Redesigning a minibinder for TusD

The target is TusD, a sulfurtransferase complex subunit from Gammaproteobacteria.

Target sequence: DADHGVQAVALDQLAPGGGQVELRLFFYQDGVHSASANVVSGQDEFDLPAAWRELVERNGLDAVVCIAAALRRGVLNAEEAERYGRPGANLGAPWELSGLGQLHEAAQSADRLVCFGGDR

Starting binder: QSESEESDAEDAALLKKILAQSGNVIPPTEQNAKDLAEAFVEDEEDEEDEESLELLKNLLAKAIRGNFIPVESKEEAIRFLLEKIREKRQ

Co-folded model of the target and the binder:
């Protein structure tokens, strides 16, 4: 649980209309903690959430977090925190909460899919 | 030119550090696609009935098993991601 490894899927596809390749990142299971503003990295630990945020923001990447996995792990945006009566949100831009339907759609249209974070 | 090369080097270093925190790359073979689909739906098990979960699992496994170019190592994954980020910047 202290090891919030990268559990993510990277997919590429041509944009509608052709000419620009889209890259989507989809975070699942414990990987959703990468999107939380409240993760406190331990002594000598790499600050993984900060690193992902920097990469995503600097490059305008499409970064999606599995909403079911996020909710079960206490990772909430403002809308979901209000919906479930929780004291505050710990997920905001650039991260988007979405369901597995978006992953399914992206996987159907992608040219390449890379999954990270094989569990152990 | 100099700024572009520096940005590429910064993204490469960042990705290398990020992916050092990951487990293995999971190639989307038929069996791995089934295992990944199971992992993806695991967090939905309390929220959906069994028939709906089985359908979603089957749909995801089929989509994951699609005709993808395989990536089998973190080094290949880093090259793939850097290439796509560079292309997006154009």
């Amino acid at each position: 649980d202290a090891d919030h490894g990268v559990q993510a899927v990277a997919l590429d596809q041509l944009a509608p209309g052709g000419g620009q390749v889209e890259l989507r990142l989809f975070f699942y299971q414990d990987g959703v903690h990468s999107a939380s503003a409240n993760v406190v990295s331990g002594q000598d630990e790499f600050d993984l959430p900060a690193a992902w945020r920097e990469l995503v923001e600097r490059n305008g990447l499409d970064a999606v977090v599995c909403i079911a996995a996020a909710l079960r792990r206490g990772v909430l945006n403002a809308e979901e925190a209000e919906r479930y009566g929780r004291p505050g949100a710990n997920l905001g831009a650039p991260w988007e909460l979405s369901g597995l339907g978006q992953l399914h759609e992206a996987a159907q249209s992608a040219d390449r899919l890379v999954c990270f974070g094989g569990d152990r | 030119q100099s700024e572009s090369e520096e940005s590429d080097a910064e993204d490469a270093a960042l990705l290398k550090k990020i992916l050092a925190q990951s487990g293995n790359v999971i190639p989307p073979t038929e069996q791995n696609a089934k295992d990944l689909a199971e992992a993806f739906v695991e967090d939905e098990e309390d929220e959906e009935d069994e028939e709906s979960l089985e359908l979603l699992k089957n749909l995801l496994a089929k989509a994951i098993r699609g005709n993808f170019i395989p990536v089998e190592s973190k080094e290949e994954a880093i090259r793939f991601l850097l290439e796509k980020i560079r292309e997006k910047r154009q």

All structures and binding effects here are predictions, not measurements, and could be mistaken.

The first candidate pairs K17L with I85A. Lys17, in the binder's first helix, rests on target Phe46, while Ile85, in its fourth, meets target Leu55 and Asn59. In terms of predicted binding, this is a large step backward from the starting design. Leu17 still reaches Phe46, but Ala85 loses Leu55. The smaller side chain may leave a gap, though the lost lysine charge could also matter.

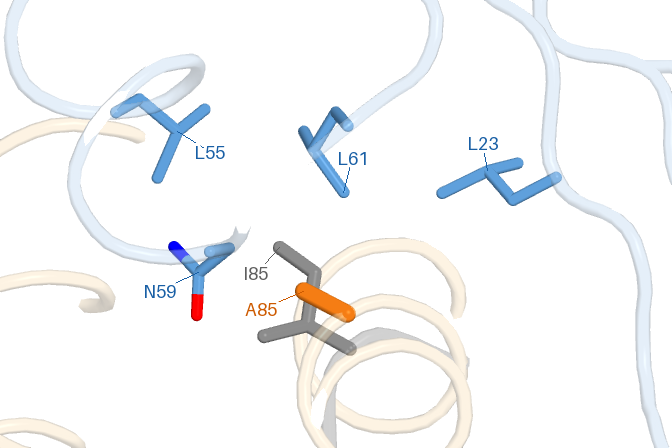
I85A near target Leu55 and Asn59, with the old side chain gray, the new one orange and target residues blue. Each close-up shows one of several predicted models, with close polar atoms joined by dashes; the discussion ignores those that don't recur across predictions.

Next come I18L, S22K and L81W. Ile18 nestles among target Phe46, Leu48, Ala51, Trp52 and Leu55, Ser22 touches target Val6, and Leu81 meets target Leu23. For this variant, predicted binding deteriorates. Lys22 gains a salt bridge to target Asp119 and Trp81 reaches further across the target's strands, but Leu18 keeps only Trp52. Leucine branches differently from isoleucine and may fit this hydrophobic patch less well.

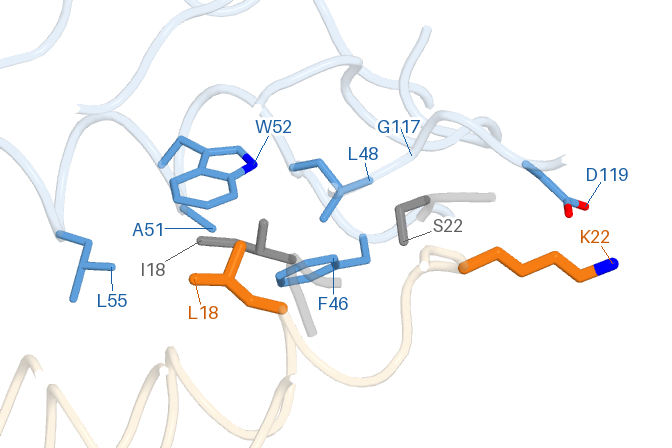
I18L and S22K with target Phe46, Leu48, Trp52 and Asp119.

K17L is then combined with Q21D. Both original residues lie against target Phe46, and Gln21 also touches target Leu48. Predicted affinity stands far below that of the working design, still the starting sequence. The variant cannot be placed reliably, so there are no contacts to interpret. A charged aspartate could suit this oily surface poorly, but K17L has now featured in two large losses.

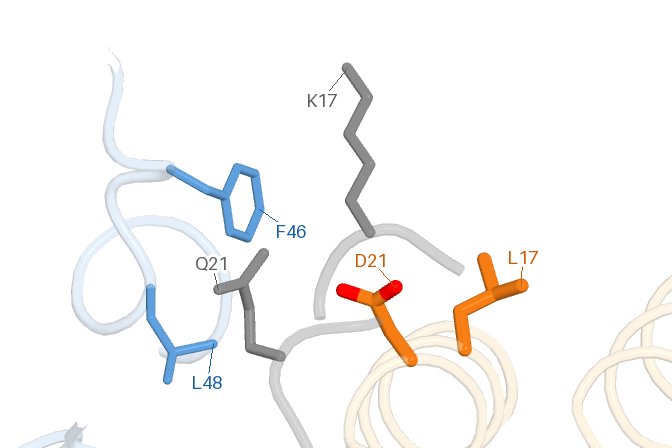
Q21D and K17L near target Phe46 and Leu48, with the variant laid onto the earlier design's pose.

Another candidate carries N24I, I26M and E44I. In the binder's first loop, Asn24 makes backbone hydrogen bonds with target Gly117 and Gly118, as Ile26 does with target Cys115. Glu44 touches target Ala68 and Leu100. Binding is expected to stay level, and the working design is unchanged. Those backbone bonds disappear and Ile44 barely reaches the target, but a new backbone bond between binder Ile69 and target Asp111 may compensate.

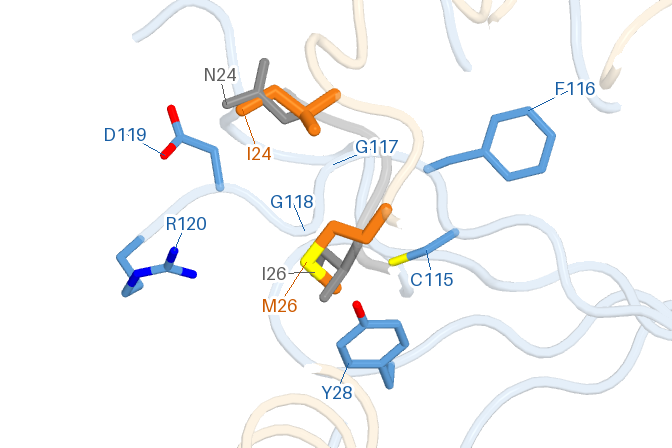
N24I and I26M beside target Cys115, Gly117, Gly118 and Asp119.

V25I, V71W and I85H follow. Val25 sits on target Phe116, Val71 on target Arg112 and Val114, and Ile85 on target Leu55 and Asn59. Benchmarked against the working design, the variant ranks lower for predicted binding. Ile25 adds Val114 and Trp71 keeps the same partners. His85 hydrogen-bonds to the Asn59 backbone and touches target Leu61 but leaves Leu55, perhaps a poor trade for a branched hydrophobic side chain.

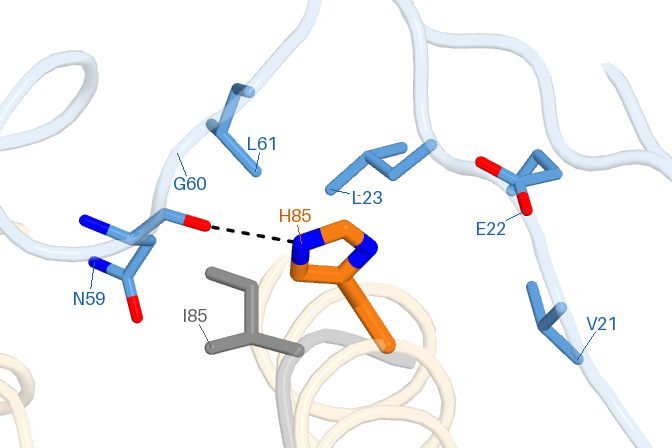
I85H near target Asn59 and Leu61, with the old binder laid onto the new pose.

The next swaps are I18Y, I26F and L81V. Ile18 occupies the patch around target Trp52, Ile26 runs alongside target Cys115, and Leu81 touches target Leu23. In terms of predicted binding, this is a major setback. Tyr18 hydrogen-bonds to the backbone of target Gly5 and abandons target Phe46, Ala51 and Leu55. Phe26 loses the backbone bond to Cys115, and Val81 hardly reaches Leu23. Any of these poorer fits could contribute.

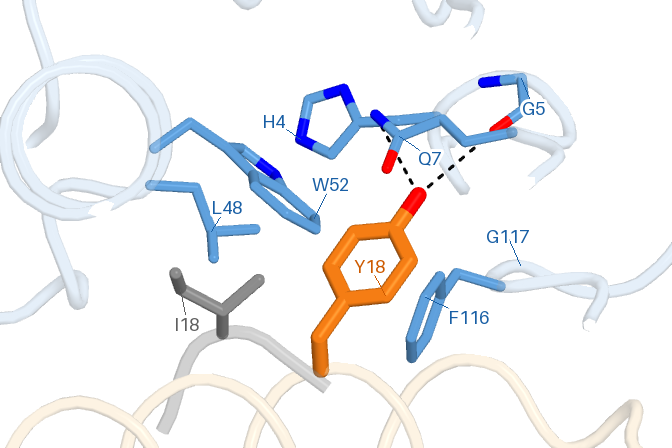
I18Y among target Gly5, Leu48, Trp52 and Phe116.

K17R and N24E change the lysine on target Phe46 and the asparagine bonded to the backbone of target Gly117 and Gly118. For this variant, predicted binding improves, and it becomes the working design. Arg17 stays on Phe46, where its flat, charged tip could suit the aromatic ring, while Glu24 only grazes Gly117. The contacts do not clearly explain the gain, and neither swap can be credited alone.

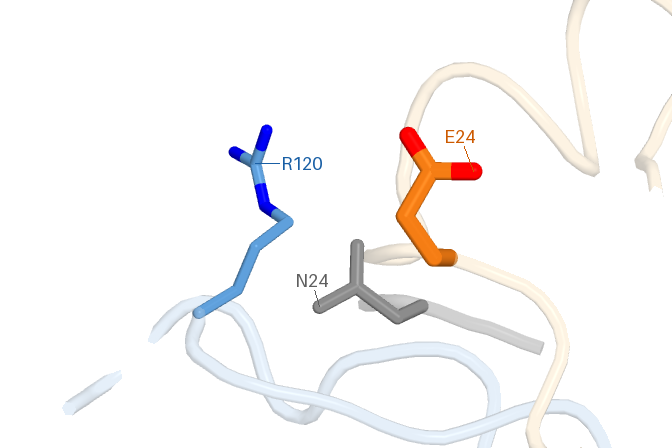
N24E with target Arg120.

On that background come D35R, A63K and V71I. Asp35 has no lasting partner, Ala63 in the third helix touches target Ala107, and Val71 touches target Val114. Predicted affinity stands below that of the working design. Arg35 forms a salt bridge with target Asp119, Lys63 shifts to target Gln108, and Ile71 adds target Arg112. Meanwhile binder Phe40 and Leu56 leave target Leu100, so lost hydrophobic packing may outweigh the new charge pair.

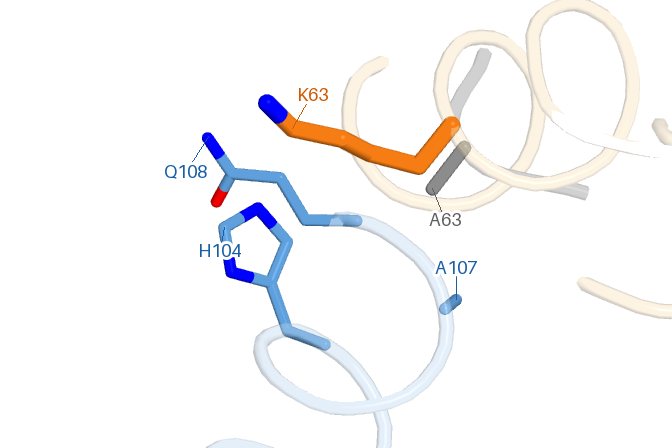
A63K near target His104, Ala107 and Gln108.

The following candidate combines P28V, L81M and K84R. Pro28 makes no regular contact, Leu81 touches target Leu23, and Lys84 forms a salt bridge with target Asp12. Binding is expected to stay level with the working design, which is kept. Val28 finds target Leu113, and Met81 adds target Ala10, Trp52 and Phe116. Arg84 keeps the bridge but lies near target Arg112, where repulsion might offset the extra packing.

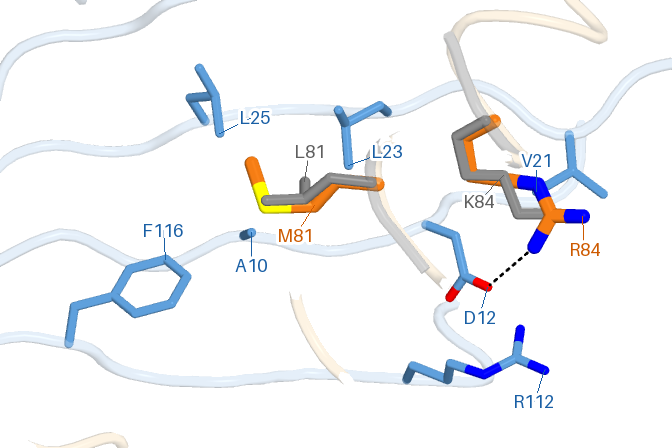
K84R and L81M with target Asp12, Leu23, Arg112 and Phe116.

E10L, A77L and F80Y come next. Glu10 skims target Arg58, Ala77 sits on target Phe116, and Phe80 covers target Asp12, Arg112 and Val114. Against the working design, this variant ranks lower for predicted binding. Leu10 meets Arg58, Leu77 adds Val114, and Tyr80 hydrogen-bonds to Asp12. Binder Val25, however, loses Val114 and Phe116, suggesting that the larger Leu77 may crowd it out.

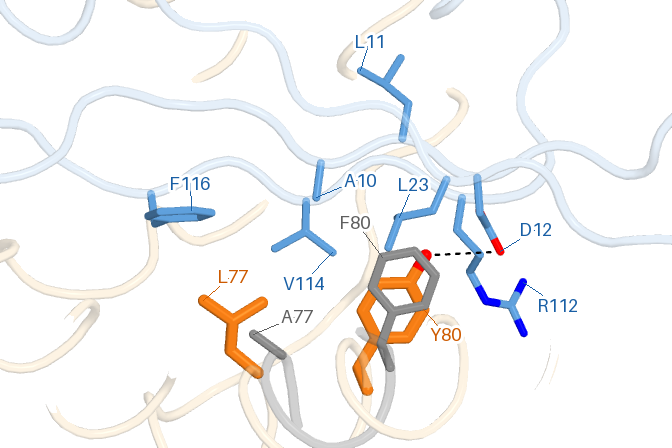
F80Y and A77L over target Asp12, Arg112, Val114 and Phe116.

F40M and F68Y replace two aromatic residues. Phe40, in the second helix, contacts target Val9, Tyr28, Leu100 and Leu103, while Phe68, in a loop, contacts target Ala110, Arg112 and Leu113. In terms of predicted binding, this is neither a gain nor a loss, and the swaps are not kept. Met40 retains all but Val9, so a flexible hydrophobic side chain seems adequate here. Tyr68 gives up its packing, at surprisingly little apparent cost.

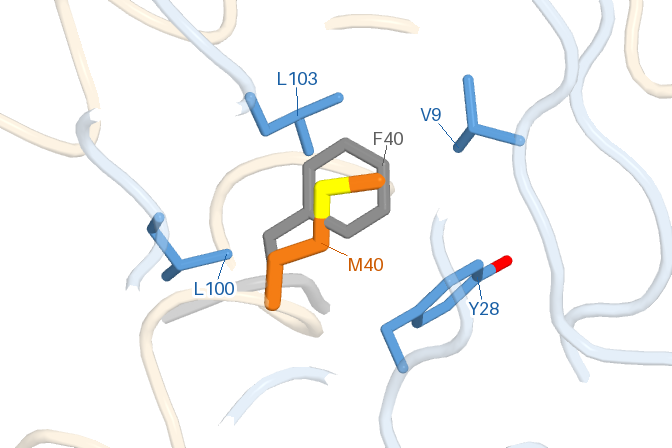
F40M among target Val9, Tyr28, Leu100 and Leu103.

Another candidate joins F40M with L56K and L81M. Phe40 and Leu56 both touch target Leu100, and Leu81 touches target Leu23. For this variant, predicted binding improves, making it the new working design. Met40 holds target Tyr28, Leu100 and Leu103, Lys56 has no persistent contact, and Met81 extends to target Ala10 and Phe116. Methionine's reach may help, but both methionines also appeared in neutral candidates, so the gain belongs to the combination.

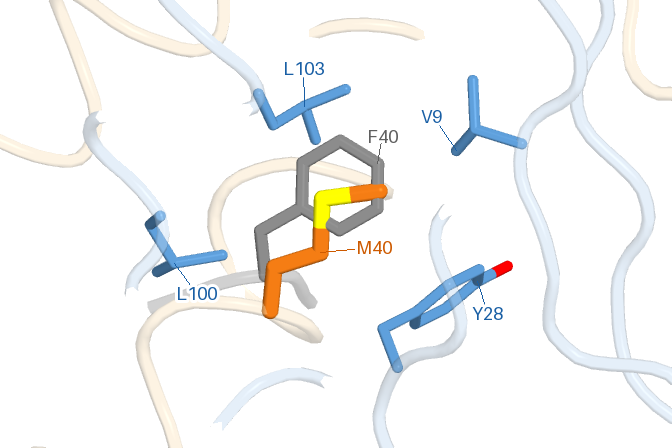
F40M against target Tyr28, Leu100 and Leu103, with Val9 nearby.

E42K and K84R are tried next. Glu42 brushes target Gln29 and Arg72, and Lys84 now lies on target Asp12 and Leu23, near Arg112. Predicted affinity stands level with that of the working design, so neither swap is adopted. Lys42 finds no stable partner. Arg84 restores the salt bridge to Asp12 but remains near the like-charged Arg112, and the two positive side chains seem roughly interchangeable at this position.

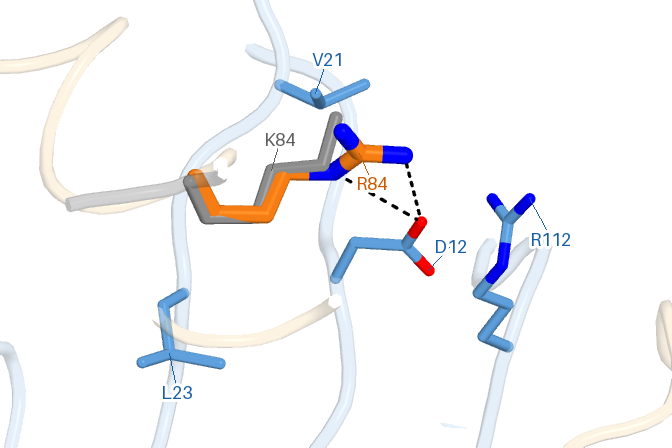
K84R with target Asp12, Val21, Leu23 and Arg112.

L14R and D43Y alter separate sites. Leu14 lies on target Ala51, Glu54 and Leu55, while Asp43 forms salt bridges with target Arg72 and Arg73. Binding is expected to fall sharply relative to the working design. Arg14 pairs with Glu54 but also approaches target Arg58, and Tyr43 merely rests on Arg72. Removing a negative charge from between arginines is a plausible cause, though repulsion at position 14 may add to it.

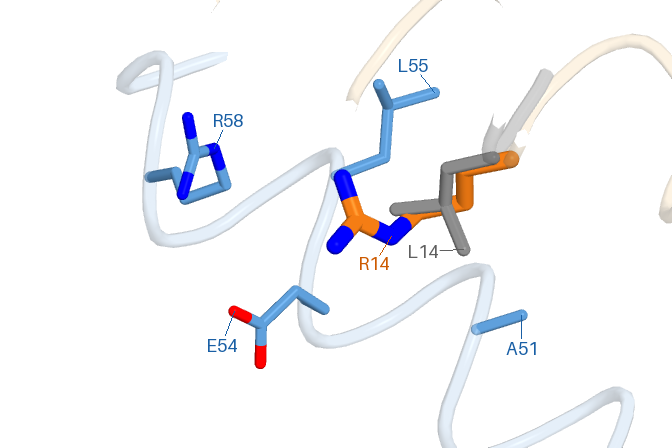
L14R beside target Ala51, Glu54, Leu55 and Arg58.

Then come G23H and M81W. Gly23 just grazes target Asp119 and Arg120, and Met81 contacts target Ala10, Leu23 and Phe116. Benchmarked against the working design, the variant ranks far lower for predicted binding. His23 touches Asp119, and Trp81 adds target Leu25, Trp52 and Leu55, while binder Ile18 and Phe80 lose contacts. The large ring may wedge its neighbors away, or the loop may need glycine's flexibility.

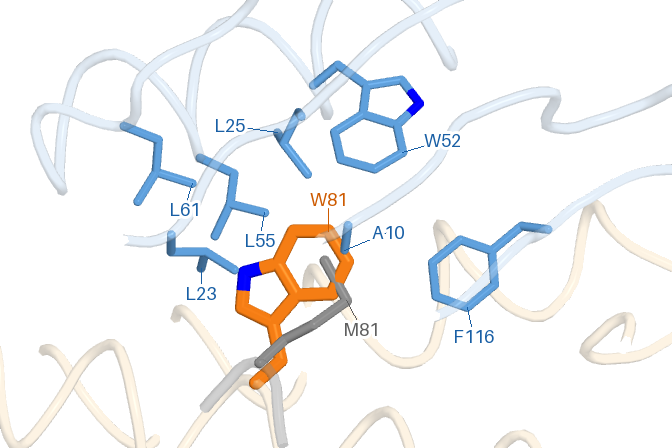
M81W among target Leu23, Leu25, Trp52, Leu55 and Phe116.

V41M and L59M lengthen residues that barely reach target Leu100 and His104, respectively. In terms of predicted binding, the pair is neither a gain nor a loss, and the working design stays. Each methionine now settles against its partner, but binder Asp43 loses its salt bridge to target Arg72. The changes may cancel, or these outlying contacts may simply count for little.

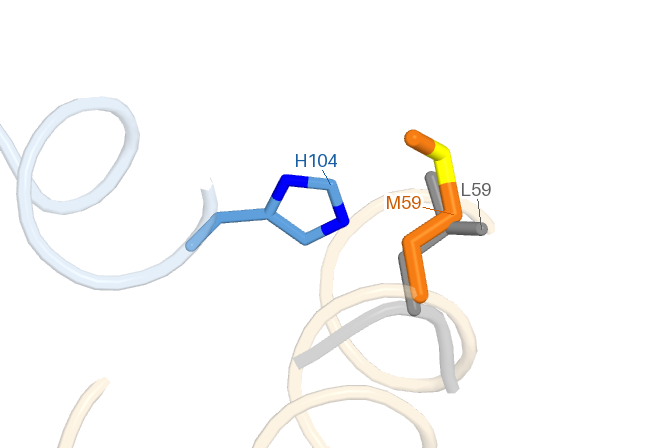
L59M next to target His104.

K84L and I85T change neighbors in the fourth helix. Lys84 touches target Asp12 and Leu23, and Ile85 now touches target Asn59 and Leu61. For this variant, predicted binding deteriorates. Both new residues keep those partners, and Leu84 adds target Val21, so the contacts explain little. Leucine cannot complement the charge of Asp12, however, and threonine offers Leu61 less hydrophobic surface.

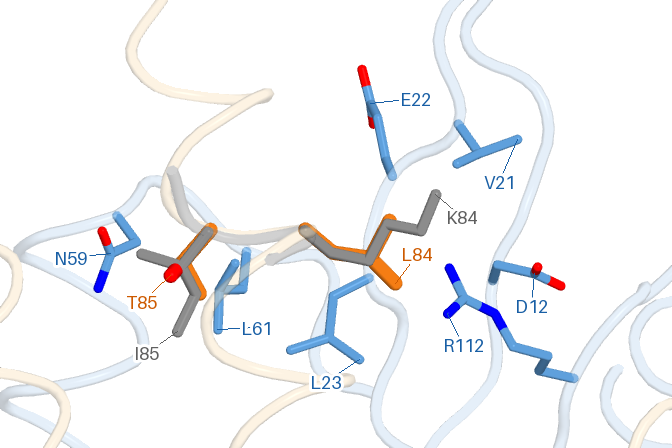
K84L and I85T near target Asp12, Leu23, Asn59 and Leu61.

I18F and G23Y replace the isoleucine in the patch around target Trp52 and the loop glycine near target Asp119. Predicted affinity stands below that of the working design. Phe18 keeps most of the patch but loses target Leu55. Tyr23 reaches in to hydrogen-bond with Trp52, while binder Ser22 loses its bond to the backbone of target Gly117. The added rings may rearrange a site that already fits well.

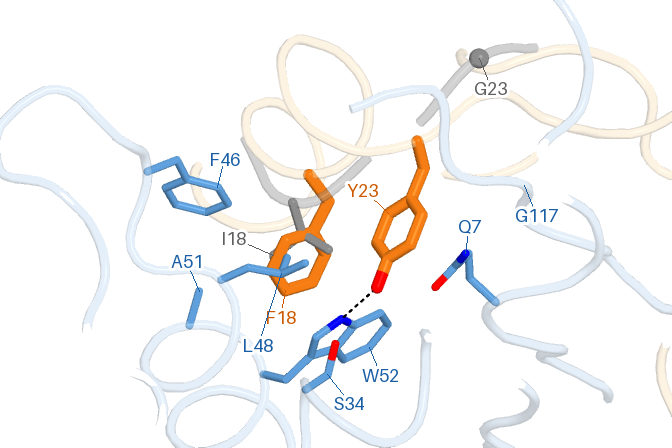
I18F and G23Y around target Phe46, Leu48, Ala51 and Trp52.

L36H and E42S both fall in the second helix, where Leu36 lies against target Cys115 and Glu42 brushes target Gln29 and Arg72. Binding is expected to decrease relative to the working design. Ser42 remains marginal and His36 still touches Cys115, but binder Ile26 loses both its packing and its backbone bond there. A polar ring may disturb this snug arrangement.

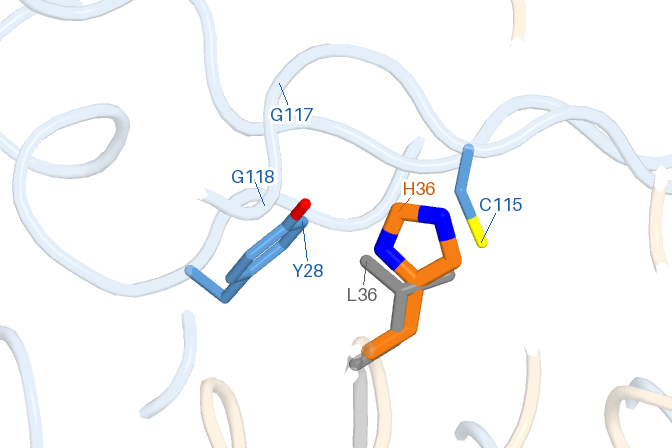
L36H beside target Tyr28, Cys115, Gly117 and Gly118.

The best design overall carries K17R, N24E, F40M, L56K and L81M. It is predicted to bind far better than the start, with a confidently modelled interface.

Final binder: QSESEESDAEDAALLKRILAQSGEVIPPTEQNAKDLAEAMVEDEEDEEDEESLELKKNLLAKAIRGNFIPVESKEEAIRFMLEKIREKRQ

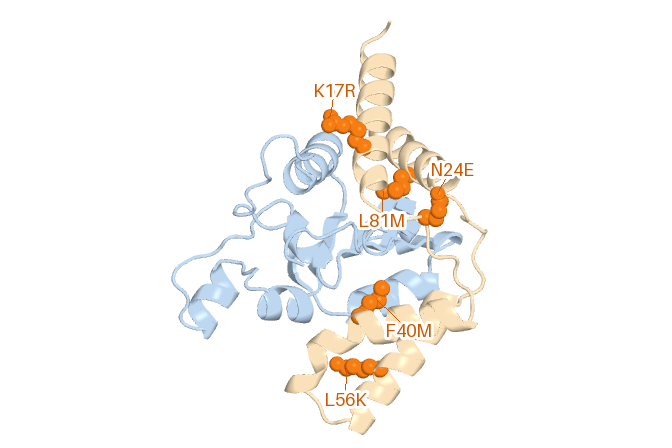
The final complex, with the target pale blue, the binder pale orange and side chains that differ from the start as orange spheres.

The predictions favor well-fitted hydrophobic side chains at the center of the TusD interface, although every swap was tested alongside others. Binder Ile18 suits the patch from target Phe46 to Leu55, with Leu14 and a positive residue at 17 beside it. Binder Val25, a small Ala77, Phe80 and a flexible Met81 cover the target strands bearing Leu23, Val114 and Phe116. Binder Ile26 and Leu36 enclose target Cys115, Met40 and Leu60 meet target Leu100 and Leu103, and Ile85 sits by target Leu61.

Among the charged contacts, the predictions favor keeping binder Asp43 and Asp46 by target Arg72, with Asp43 also reaching Arg73. They likewise retain binder Glu10 and Asp11 by target Arg58, and lysine or arginine at 84 near target Asp12. They argue against leucine at 17, replacing Ile18 or Ile85, rings in place of Gly23, and tryptophan or valine at 81. A new contact seems worth little when it displaces packing that already fits.